Fitting an antibody to an LCCL domain-containing protein

The surface covered by this antibody was a mostly helical patch on an LCCL domain-containing protein from the fungal family Mycosphaerellaceae. Hydrophobic side chains lay there beside basic and polar ones, with loops along the edge. The binder was an antibody Fv, made of heavy chain (HC) and light chain (LC) variable domains. All structures here were computed, so every effect on binding is a prediction rather than a measurement.

The target sequence, possibly a single domain of the protein: MAAPAEVNVHNIAGSFDLNKNISDSTSSMLKMQGVGFIVRQAANYSAIQVNLTQYKGDDGLLHLDQEQISTGNVKQLEPRILDGEFRERDIQYWGKVNGWNKYAKLSDVTQDAFLTEGWDQECIDGDIILSHTESVGNGWVATQVWGFATVDGVRRHVRRIYSSKGKEEHRIRLAYDYKGPVPAES

The starting Fv: VH: EVQLVQSGAEVKKPGASVKVSCKASGYTSTSLNVHWVRQAPGQGLEWIGYIHTELNLATYRRKFQGRVTMTADTSTSTVYMELSSLRSEDTAVYYCARGGETPNQDPYMHYWGQGTLVTVSS VL: DVQVTQSPSSLSASVGDRVTITCRSSQSIYDFEGMNPLSWYLHKPGKAPQLLIYEASNLASGVPDRFSGSGSGTDFTLTISSLQPEDFATYYCQQLYDLKYTFGQGTKVEIK

This is the structural model for those sequences.
């Protein structure tokens, strides 16, 4: 289903299904990042849904929470704060990481040309969400741009990911189908 | 040093259930990601299934689906395999096995328990 | 489930012989990373199995270099370049496809 115009990086709350037919595989990138084989294979075979919620918290900061739901009702919560400040986390399968998230302009994205390609005009003229993650101890770095793009004639939520470890590099485009507002918690 | 220690031998009647334990020690990871493999007398190795505690995922070979359940107790670093509706052909040595600490070794059974003989006889 | 067949079922050999064992899968086992998750194990009576080769061709830690693996897709080979007394055992290939593991029926290597 196409994402309606009112769903955008400044009002991104919603339910989205990863469309694997038009997305790149993450498997080799996850391997570089140290994710175990069984976890990678489960990700390869699972249907992936993400629920995004966006709110100003009691801390006065803008929060963007992702709940990823995989086959078998396996849930992972990824809280984000869009203030550009580094925060260290211990993330299941990845271990300790240090990262930040913020709104940015595509003109400010310098890590790799892949991150700035293929966006709709609203992202070119306006904001995108920029995410940066560094492994603490395992030597990889990942940068993501979140926004909206037309893929196969349909406006979709898209993420472009550039990740490296030493000389090894991966460039991943993910495309999501909009499914409507986040369902009531069950 | 990495070790997998299994519970002792069992003798069961047809139709009963058996629950074999596998306790892990010496790992730097707290996850309990364990395979179960058996060998019946005069037969080859047969994979039964796998439990991945971090994904809360158990995958079983089709012939055991509905008869096998794998569970874990992370507080004791112990994985259990329960096989129900036992038949005489379930007589075998049952092994637990686990991958190494690195991603390249995760799907490969680097460490094995000592085996548990389960005998099913009337 | 994907089936895998080893050949031969047994063989007799002398110390110093070159031994070749084959493993054939009922379908290609290439994974999402373009790799072949095929392993070889050695098993002796009264002992737990021992991993020899992983991902078709990689030697496991502590395994002598007289062991080697090759192949891709559906056809795989374990080679022992010069058989030693401790190598008389039963050998199993094992494939991984769709989160399920399948052992071959085994190849018994006996002293001639």
């Amino acid at each position: 289903m196409a994402a309606p115009a009112e769903v955008n990086v400044h009002n991104i709350a919603g339910s989205f299904d990863l469309n694997k037919n038009i997305s790149d595989s993450t498997s080799s990138m996850l391997k570089m990042q140290g994710v175990g084989f069984i976890v990678r294979q489960a990700a390869n075979y699972s249907a992936i849904q993400v629920n995004l919620t966006q709110y100003k918290g009691d801390d006065g900061l803008l929060h963007l929470d992702q709940e990823q739901i995989s086959t078998g009702n396996v849930k992972q919560l990824e809280p984000r704060i869009l203030d550009g400040e580094f925060r260290e986390r211990d993330i299941q399968y990845w271990g300790k990481v240090n990262g930040w998230n913020k709104y940015a302009k595509l003109s400010d994205v310098t890590q790799d040309a892949f991150l700035t390609e293929g966006w709709d005009q609203e992202c070119i003229d306006g904001d995108i969400i920029l995410s940066h993650t560094e492994s603490v101890g395992n030597g990889w770095v990942a940068t993501q741009v979140w926004g909206f793009a037309t893929v196969d004639g349909v406006r979709r939520h898209v993420r472009r990911i550039y990740s490296s470890k030493g000389k090894e590099e991966h460039r991943i485009r993910l495309a999501y189908d909009y499914k409507g507002p986040v369902p009531a918690e069950s | 040093e990495v070790q997998l220690v299994q519970s002792g031998a069992e003798v069961k009647k047809p139709g009963a259930s058996v629950k074999v334990s596998c306790k892990a020690s010496g790992y730097t990871s707290t996850s309990l990601n364990v395979h179960w493999v058996r060998q019946a007398p005069g037969q080859g190795l047969e994979w039964i299934g796998y439990i991945h505690t971090e994904l809360n995922l158990a995958t079983y070979r089709r012939k055991f689906q509905g008869r096998v359940t794998m569970t874990a107790d992370t507080s004791t670093s112990t994985v259990y395999m329960e096989l129900s509706s036992l038949r005489s052909e379930d007589t075998a040595v049952y092994y637990c096995a686990r991958g190494g600490e690195t991603p390249n070794q995760d799907p490969y059974m680097h460490y094995w328990g000592q085996g548990t003989l389960v005998t099913v006889s009337s | 489930d994907v089936q895998v067949t080893q050949s031969p079922s047994s063989l007799s050999a002398s110390v110093g012989d070159r031994v070749t064992i084959t493993c054939r899968s009922s379908q290609s086992i290439y994974d999402f990373e373009g790799m072949n998750p095929l392993s070889w194990y050695l098993h002796k009576p009264g002992k737990a199995p021992q991993l020899l080769i992983y991902e078709a061709s990689n030697l496991a830690s502590g395994v002598p270099d007289r062991f080697s693996g090759s192949g891709s897709g559906t056809d795989f080979t374990l080679t022992i370049s010069s058989l030693q007394p401790e190598d008389f055992a039963t050998y199993y290939c094992q494939q991984l496809y769709d989160l399920k593991y399948t052992f071959g029926q085994g190849t018994k290597v006996e002293i001639k």

Numbering runs sequentially along each chain, and residues without an HC or LC label belong to the target. Each mutant was made from, and compared with, the best design so far, called the template.

At the start, HC Y50 and HC H52 lay against I38, while HC P107 and LC L96 met F37. LC F32 covered N44 and Y45, LC E33 formed a salt bridge with R40, and HC E54 reached the loop carrying Q92 and Y93.

LC Y101W, in CDR-L3, was predicted to be highly advantageous. The tyrosine had only grazed I38, whereas tryptophan rested against it, probably because its larger ring could span the gap. HC H52 loosened its contact with I38, but HC E54 gained a hydrogen bond to Y93 and HC N56 gained one to the G72 backbone. This mutant became the template.

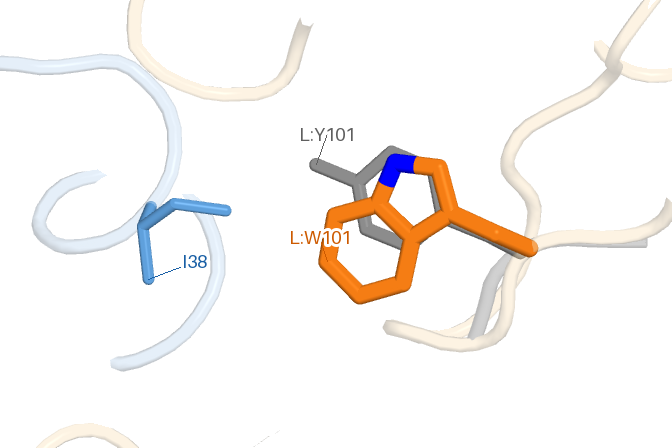
LC Y101W beside I38, with the old side chain in gray, the new one in orange and the target in blue. These views use one predicted model apiece and draw its polar contacts as dashes; some don't hold up in repeat predictions, and the text doesn't count them.

HC D106H, in CDR-H3, lowered predicted affinity. The aspartate had touched G36 and F37 and hydrogen bonded to the backbone of F37 and I38, while histidine merely brushed F37. A small carboxylate suits the exposed amide groups at the start of a helix, which may explain why the bulkier ring was a poor substitute. The template kept its aspartate.

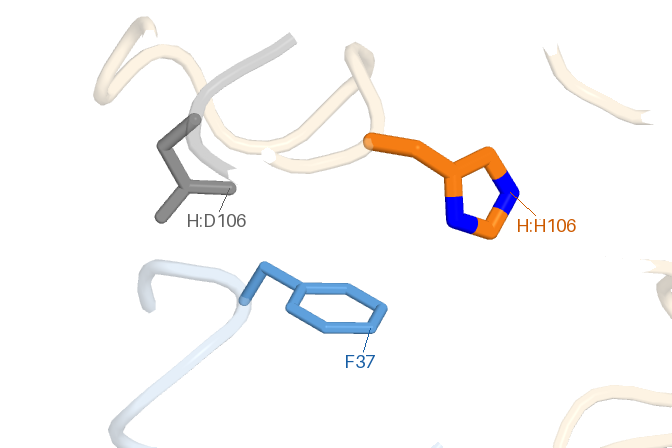
HC D106H near F37, with the old binder superimposed on the new pose.

HC H52W/N56Y with LC E33D was much less likely to bind, by the model. In CDR-H2, HC W52 gained contact with I38 and V39, but HC Y56 lost the asparagine's hydrogen bond to G72, and HC L55 left I38. In CDR-L1, the shorter LC D33 preserved the S27 hydrogen bond and R40 salt bridge, with less packing against both residues. No single mutation could be blamed, and all were dropped.

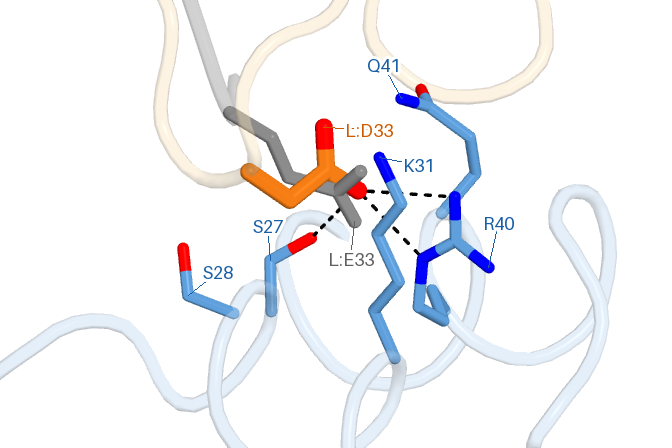
LC E33D among S27, S28, K31, R40 and Q41.

HC Y50L/P107L with LC E33F was predicted to be severely damaging and was discarded. The original HC residues had contacted I38 and F37, respectively, and LC E33 had bonded to S27 and R40. Phenylalanine cannot supply that polar chemistry, but the mutant could not be placed reliably on the target, so its new contacts were unknown.

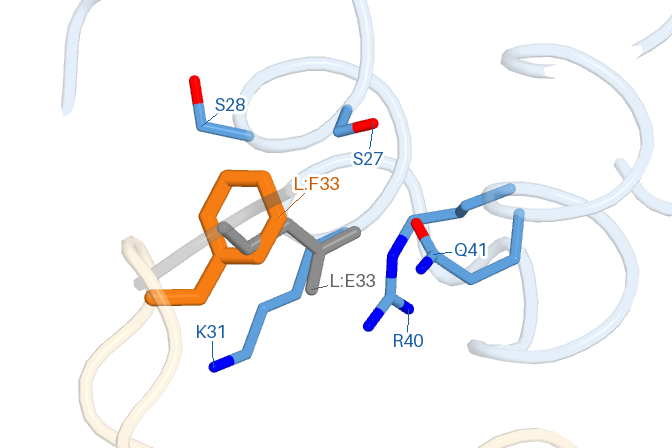
LC E33F with S27, S28, K31, R40 and Q41.

With HC L55N, in CDR-H2, predicted affinity was lower. Leucine had sat against I38 and V39, whereas asparagine met Y93 instead, and hydrogen bonds from HC E54 and HC N56 disappeared. A polar amide was probably a poorer partner for those aliphatic side chains. The leucine stayed.

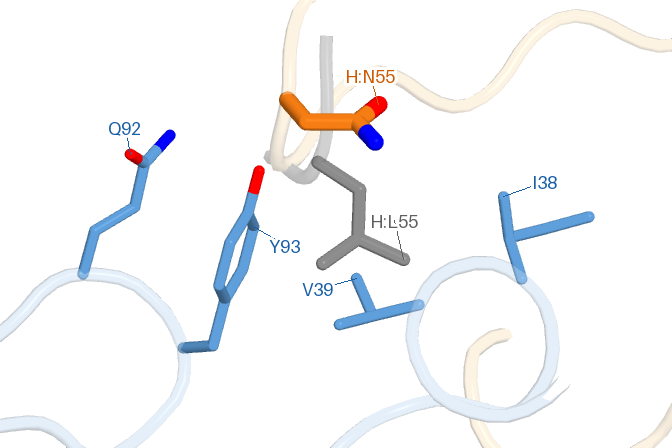
HC L55N with I38, V39, Q92 and Y93, the old binder overlaid on the new pose.

HC P107V, in CDR-H3, gave higher predicted affinity. Valine kept the proline's contact with F37 and added I38, suggesting that its branched hydrocarbon fitted this hydrophobic pair. Nearby, HC P103 gained contact with K31 and a hydrogen bond from its backbone to R40, and HC H52 returned to I38, although HC E54 and HC N56 lost hydrogen bonds. The mutation joined LC Y101W in the template.

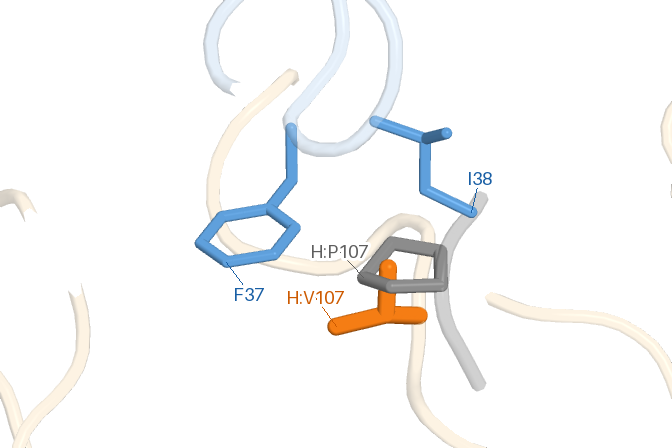
HC P107V beside F37 and I38.

LC D31G, in CDR-L1, made the antibody less likely to bind, by the model. Aspartate had leaned on F37, and glycine made no lasting contact with the target. New hydrogen bonds from CDR-H3 apparently did not make up for the missing side chain or a possibly looser loop. The template was unchanged.

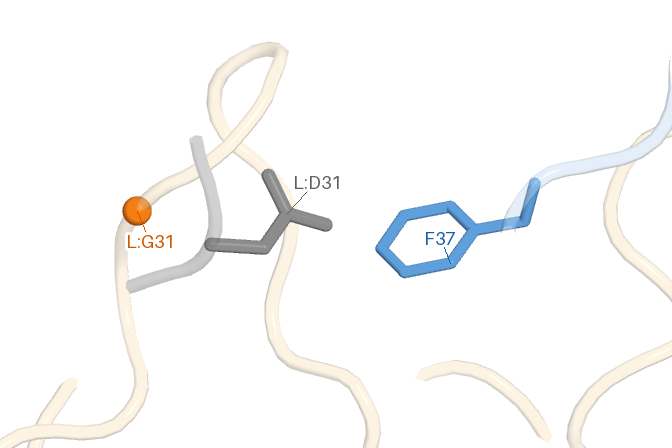
LC D31G near F37.

HC P103L, in CDR-H3, was predicted to be very damaging and was not kept. Proline had touched K31 and G34 while its backbone bonded to R40. Leucine met G34 and V35 but gave up both K31 and the R40 bond. The proline ring may have held the loop in a shape that presented its backbone to the arginine.

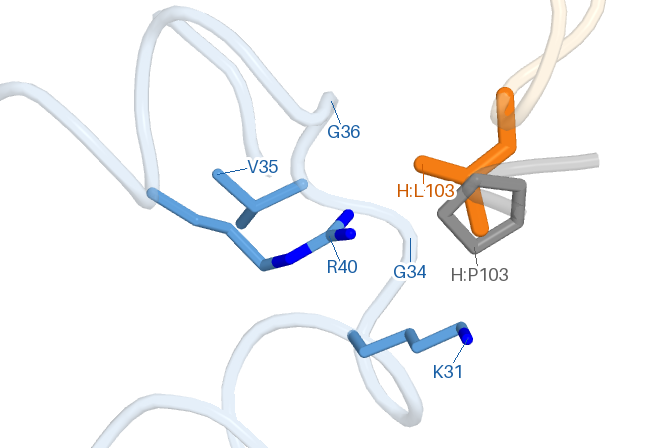
HC P103L among K31, G34, V35, G36 and R40.

For HC H52F with LC F32L/L99F, predicted affinity fell. HC F52 added V39 to the histidine's I38 contact, and LC F99, in CDR-L3, settled against I38 and Q41. However, LC L32 lost the ring's contacts with S27, F37 and R40, and the HC P103 bond to R40 went too. The losses may have outweighed the gains, though the mutations were not separated. None was carried forward.

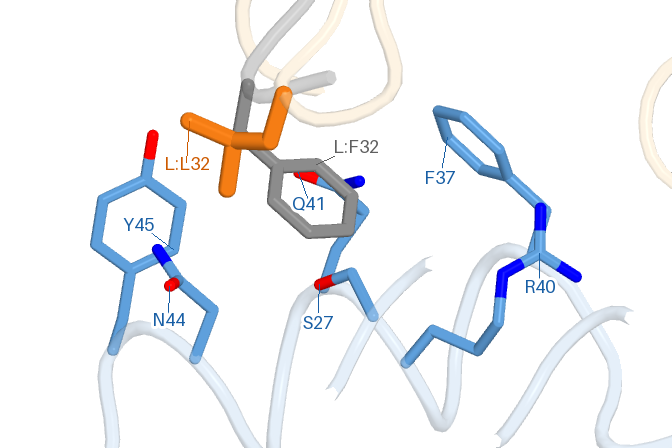
LC F32L with S27, F37, R40, Q41, N44 and Y45.

LC L96V, in CDR-L3, was predicted to be damaging. Valine actually made fuller contact with F37 than leucine had, so the local packing did not explain the result. The cost may have arisen elsewhere, since HC P103 lost its hold on K31 and R40, although other HC residues gained hydrogen bonds. The template retained leucine.

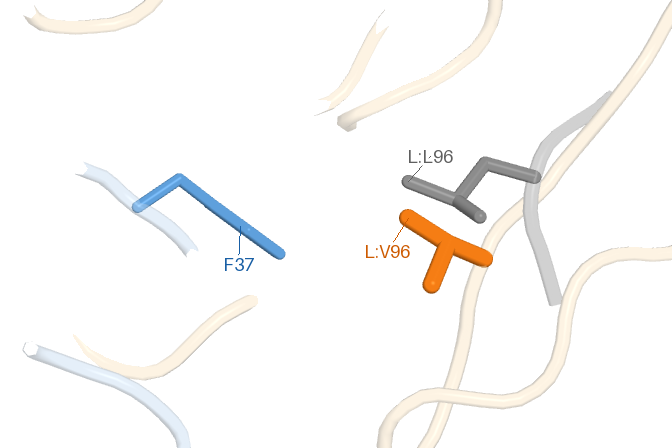
LC L96V beside F37.

LC D31S reduced predicted affinity and was set aside. Serine only skimmed F37, where aspartate had rested against it, and the HC P103 bond to R40 was lost, despite gains at HC N104, HC D106 and LC M35. Together with the glycine mutant, this suggested that the position needed enough side chain to reach F37.

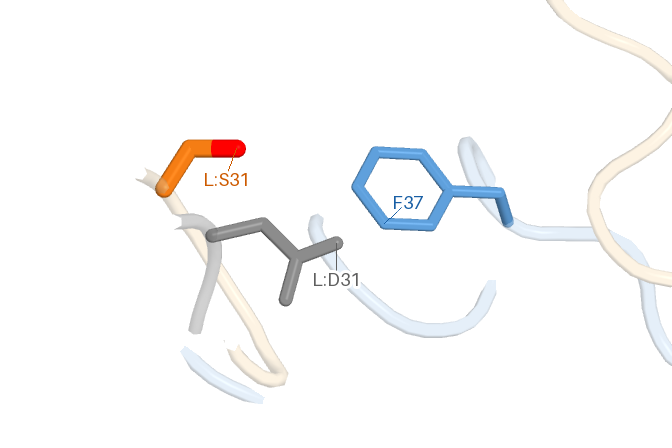
LC D31S next to F37.

LC F32W, in CDR-L1, left the antibody far less likely to bind, by the model. Phenylalanine had stretched across S27, F37, R40, Q41, N44 and Y45, but tryptophan held only Q41, N44 and Y45. HC P103 also came away from K31 and R40. The larger ring probably could not occupy the same space, so being aromatic was not enough. Phenylalanine remained in the template.

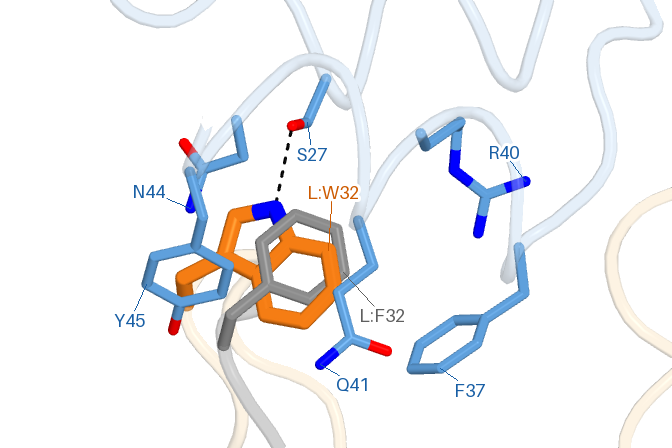
LC F32W among S27, F37, R40, Q41, N44 and Y45.

HC P103N with LC F32L/L96I had much lower predicted affinity. Like leucine before it, HC N103 contacted G34 and V35 and let go of K31 and R40. LC L32 retained only N44, while LC I96 made firmer contact with F37. These losses echoed earlier mutants, but their shares of the cost were unresolved, and the template stood.

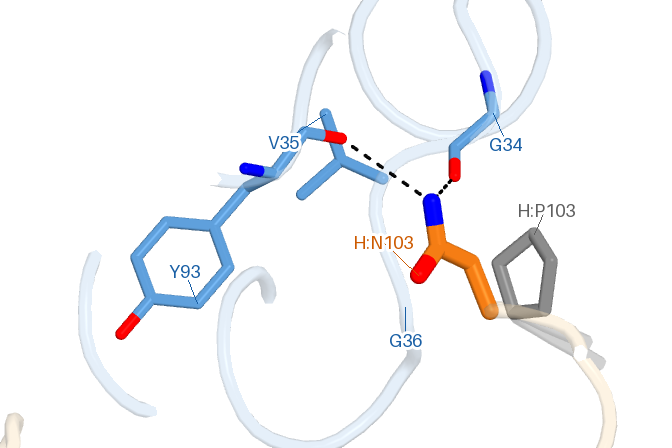
HC P103N with G34, V35, G36 and Y93, the old binder superimposed on the new pose.

LC D31T/D98L/L99F was predicted to be advantageous. LC T31 preserved the F37 contact. LC D98 had made no stable contact in the template, whereas LC L98 lay against Y45 and bonded through its backbone to Q41. LC F99 turned glancing contacts with I38 and Q41 into packing that extended to A42. Elsewhere, HC N104 bonded to R40 and HC D106 to the I38 backbone, while LC E33 lost its S27 hydrogen bond. Fuller hydrophobic coverage of the helix was a plausible reason, but the credit belonged to the set, which entered the template together.

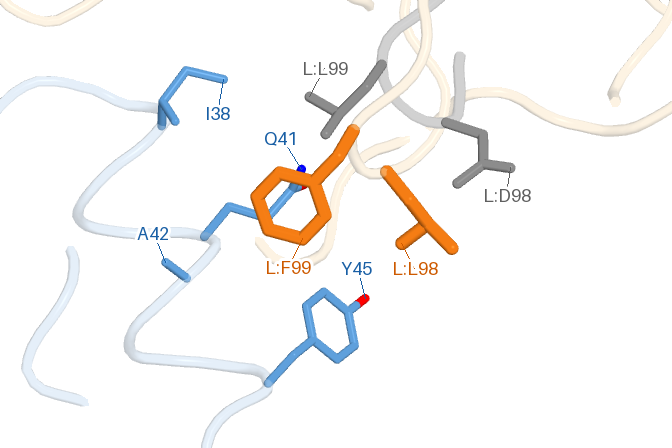
LC D98L/L99F alongside I38, Q41, A42 and Y45.

HC Y50L/L55Y with LC L98D sharply lowered predicted affinity and was rejected. In the template, HC Y50 had met I38, HC L55 had covered I38, V39 and A42, and LC L98 had engaged Q41 and Y45. Altering so much of the packing around the helix may have disrupted the fit, but there was no trustworthy model of the complex to show how.

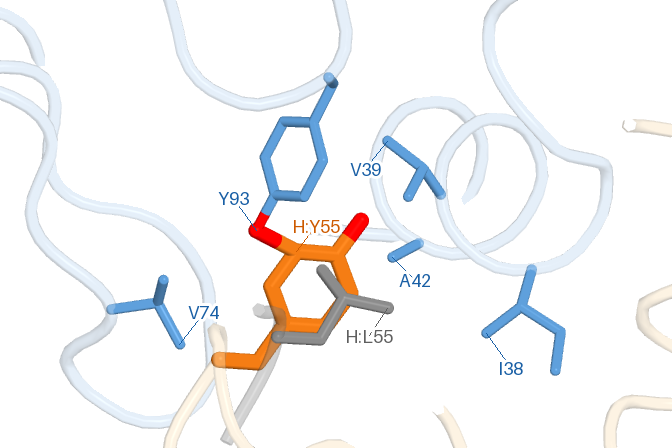
HC L55Y with I38, V39, A42, V74 and Y93.

HC D106N with LC F32Y/E33Y was predicted to be strongly damaging. It removed the carboxylates that had faced the F37 and I38 backbone and the R40 side chain, and it added a hydroxyl to the closely surrounded ring of LC F32. Any of these might have mattered, but the mutant's placement was too uncertain to read new contacts from it. The template stayed as it was.

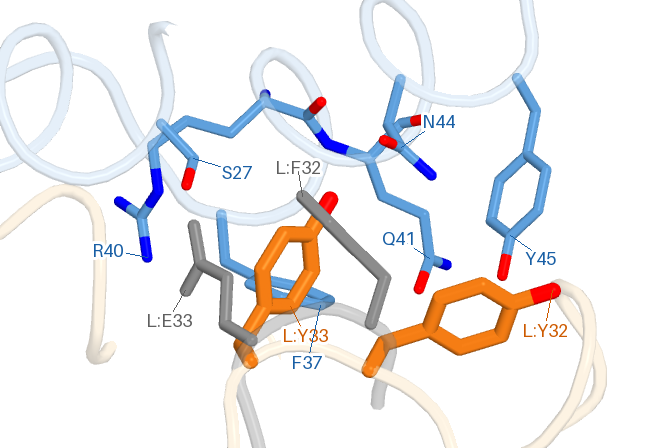
LC F32Y/E33Y with S27, F37, R40, Q41, N44 and Y45, the mutant overlaid on the template's pose.

With LC F32M, binding was much less likely, by the model. Where phenylalanine had contacted S27, F37, R40, Q41 and N44, methionine kept only S27. LC E33 also lost F37, and LC L98 lost its backbone bond to Q41. A flexible hydrophobic chain apparently could not replace the flat ring, and the mutation was dropped.

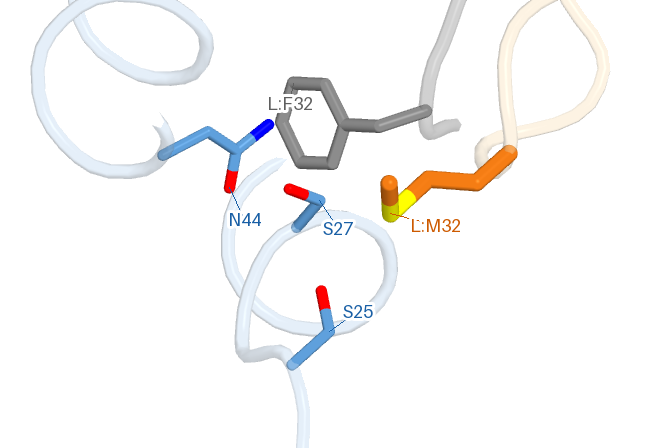
LC F32M with S25, S27 and N44, the old binder superimposed on the new pose.

The best design overall carried HC P107V and LC D31T/D98L/L99F/Y101W. Its predicted affinity was much higher than that of the starting antibody, and its interface was modeled with confidence.

The final Fv: VH: EVQLVQSGAEVKKPGASVKVSCKASGYTSTSLNVHWVRQAPGQGLEWIGYIHTELNLATYRRKFQGRVTMTADTSTSTVYMELSSLRSEDTAVYYCARGGETPNQDVYMHYWGQGTLVTVSS VL: DVQVTQSPSSLSASVGDRVTITCRSSQSIYTFEGMNPLSWYLHKPGKAPQLLIYEASNLASGVPDRFSGSGSGTDFTLTISSLQPEDFATYYCQQLYLFKWTFGQGTKVEIK

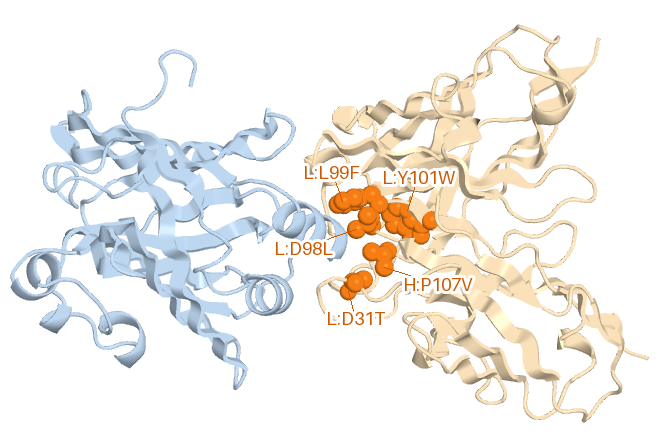
The whole final complex, with the target in pale blue, the antibody in pale orange and the side chains that differ from the start as orange spheres.

Against this target, the predictions favored close hydrophobic packing around F37 and I38. Tryptophan at LC 101 and valine at HC 107 each helped individually, and both added contact with I38. Leucine was preferred to a polar amide at HC 55, and HC Y50 and HC H52 completed that side of the interface. Farther along the helix, leucine at LC 98 and phenylalanine at LC 99 reached Q41, A42 and Y45, though they were favored only as a set with threonine at LC 31.

Around that center, the predictions favored particular shapes and polar partners: phenylalanine at LC 32 lying across the helical surface, aspartate at HC 106 facing the F37 and I38 backbone, and proline at HC 103 offering its backbone to R40. HC N104 and LC E33 also engaged R40, although neither was tested alone.

The changes to avoid, by the model, were shrinking LC 31 to glycine or serine, shortening LC 96 to valine, and replacing LC F32, HC P103 or HC D106. Added bulk or hydrophobicity was not enough in itself. It was favored where it extended coverage of the helix while the existing contacts around F37 and R40 stayed in place.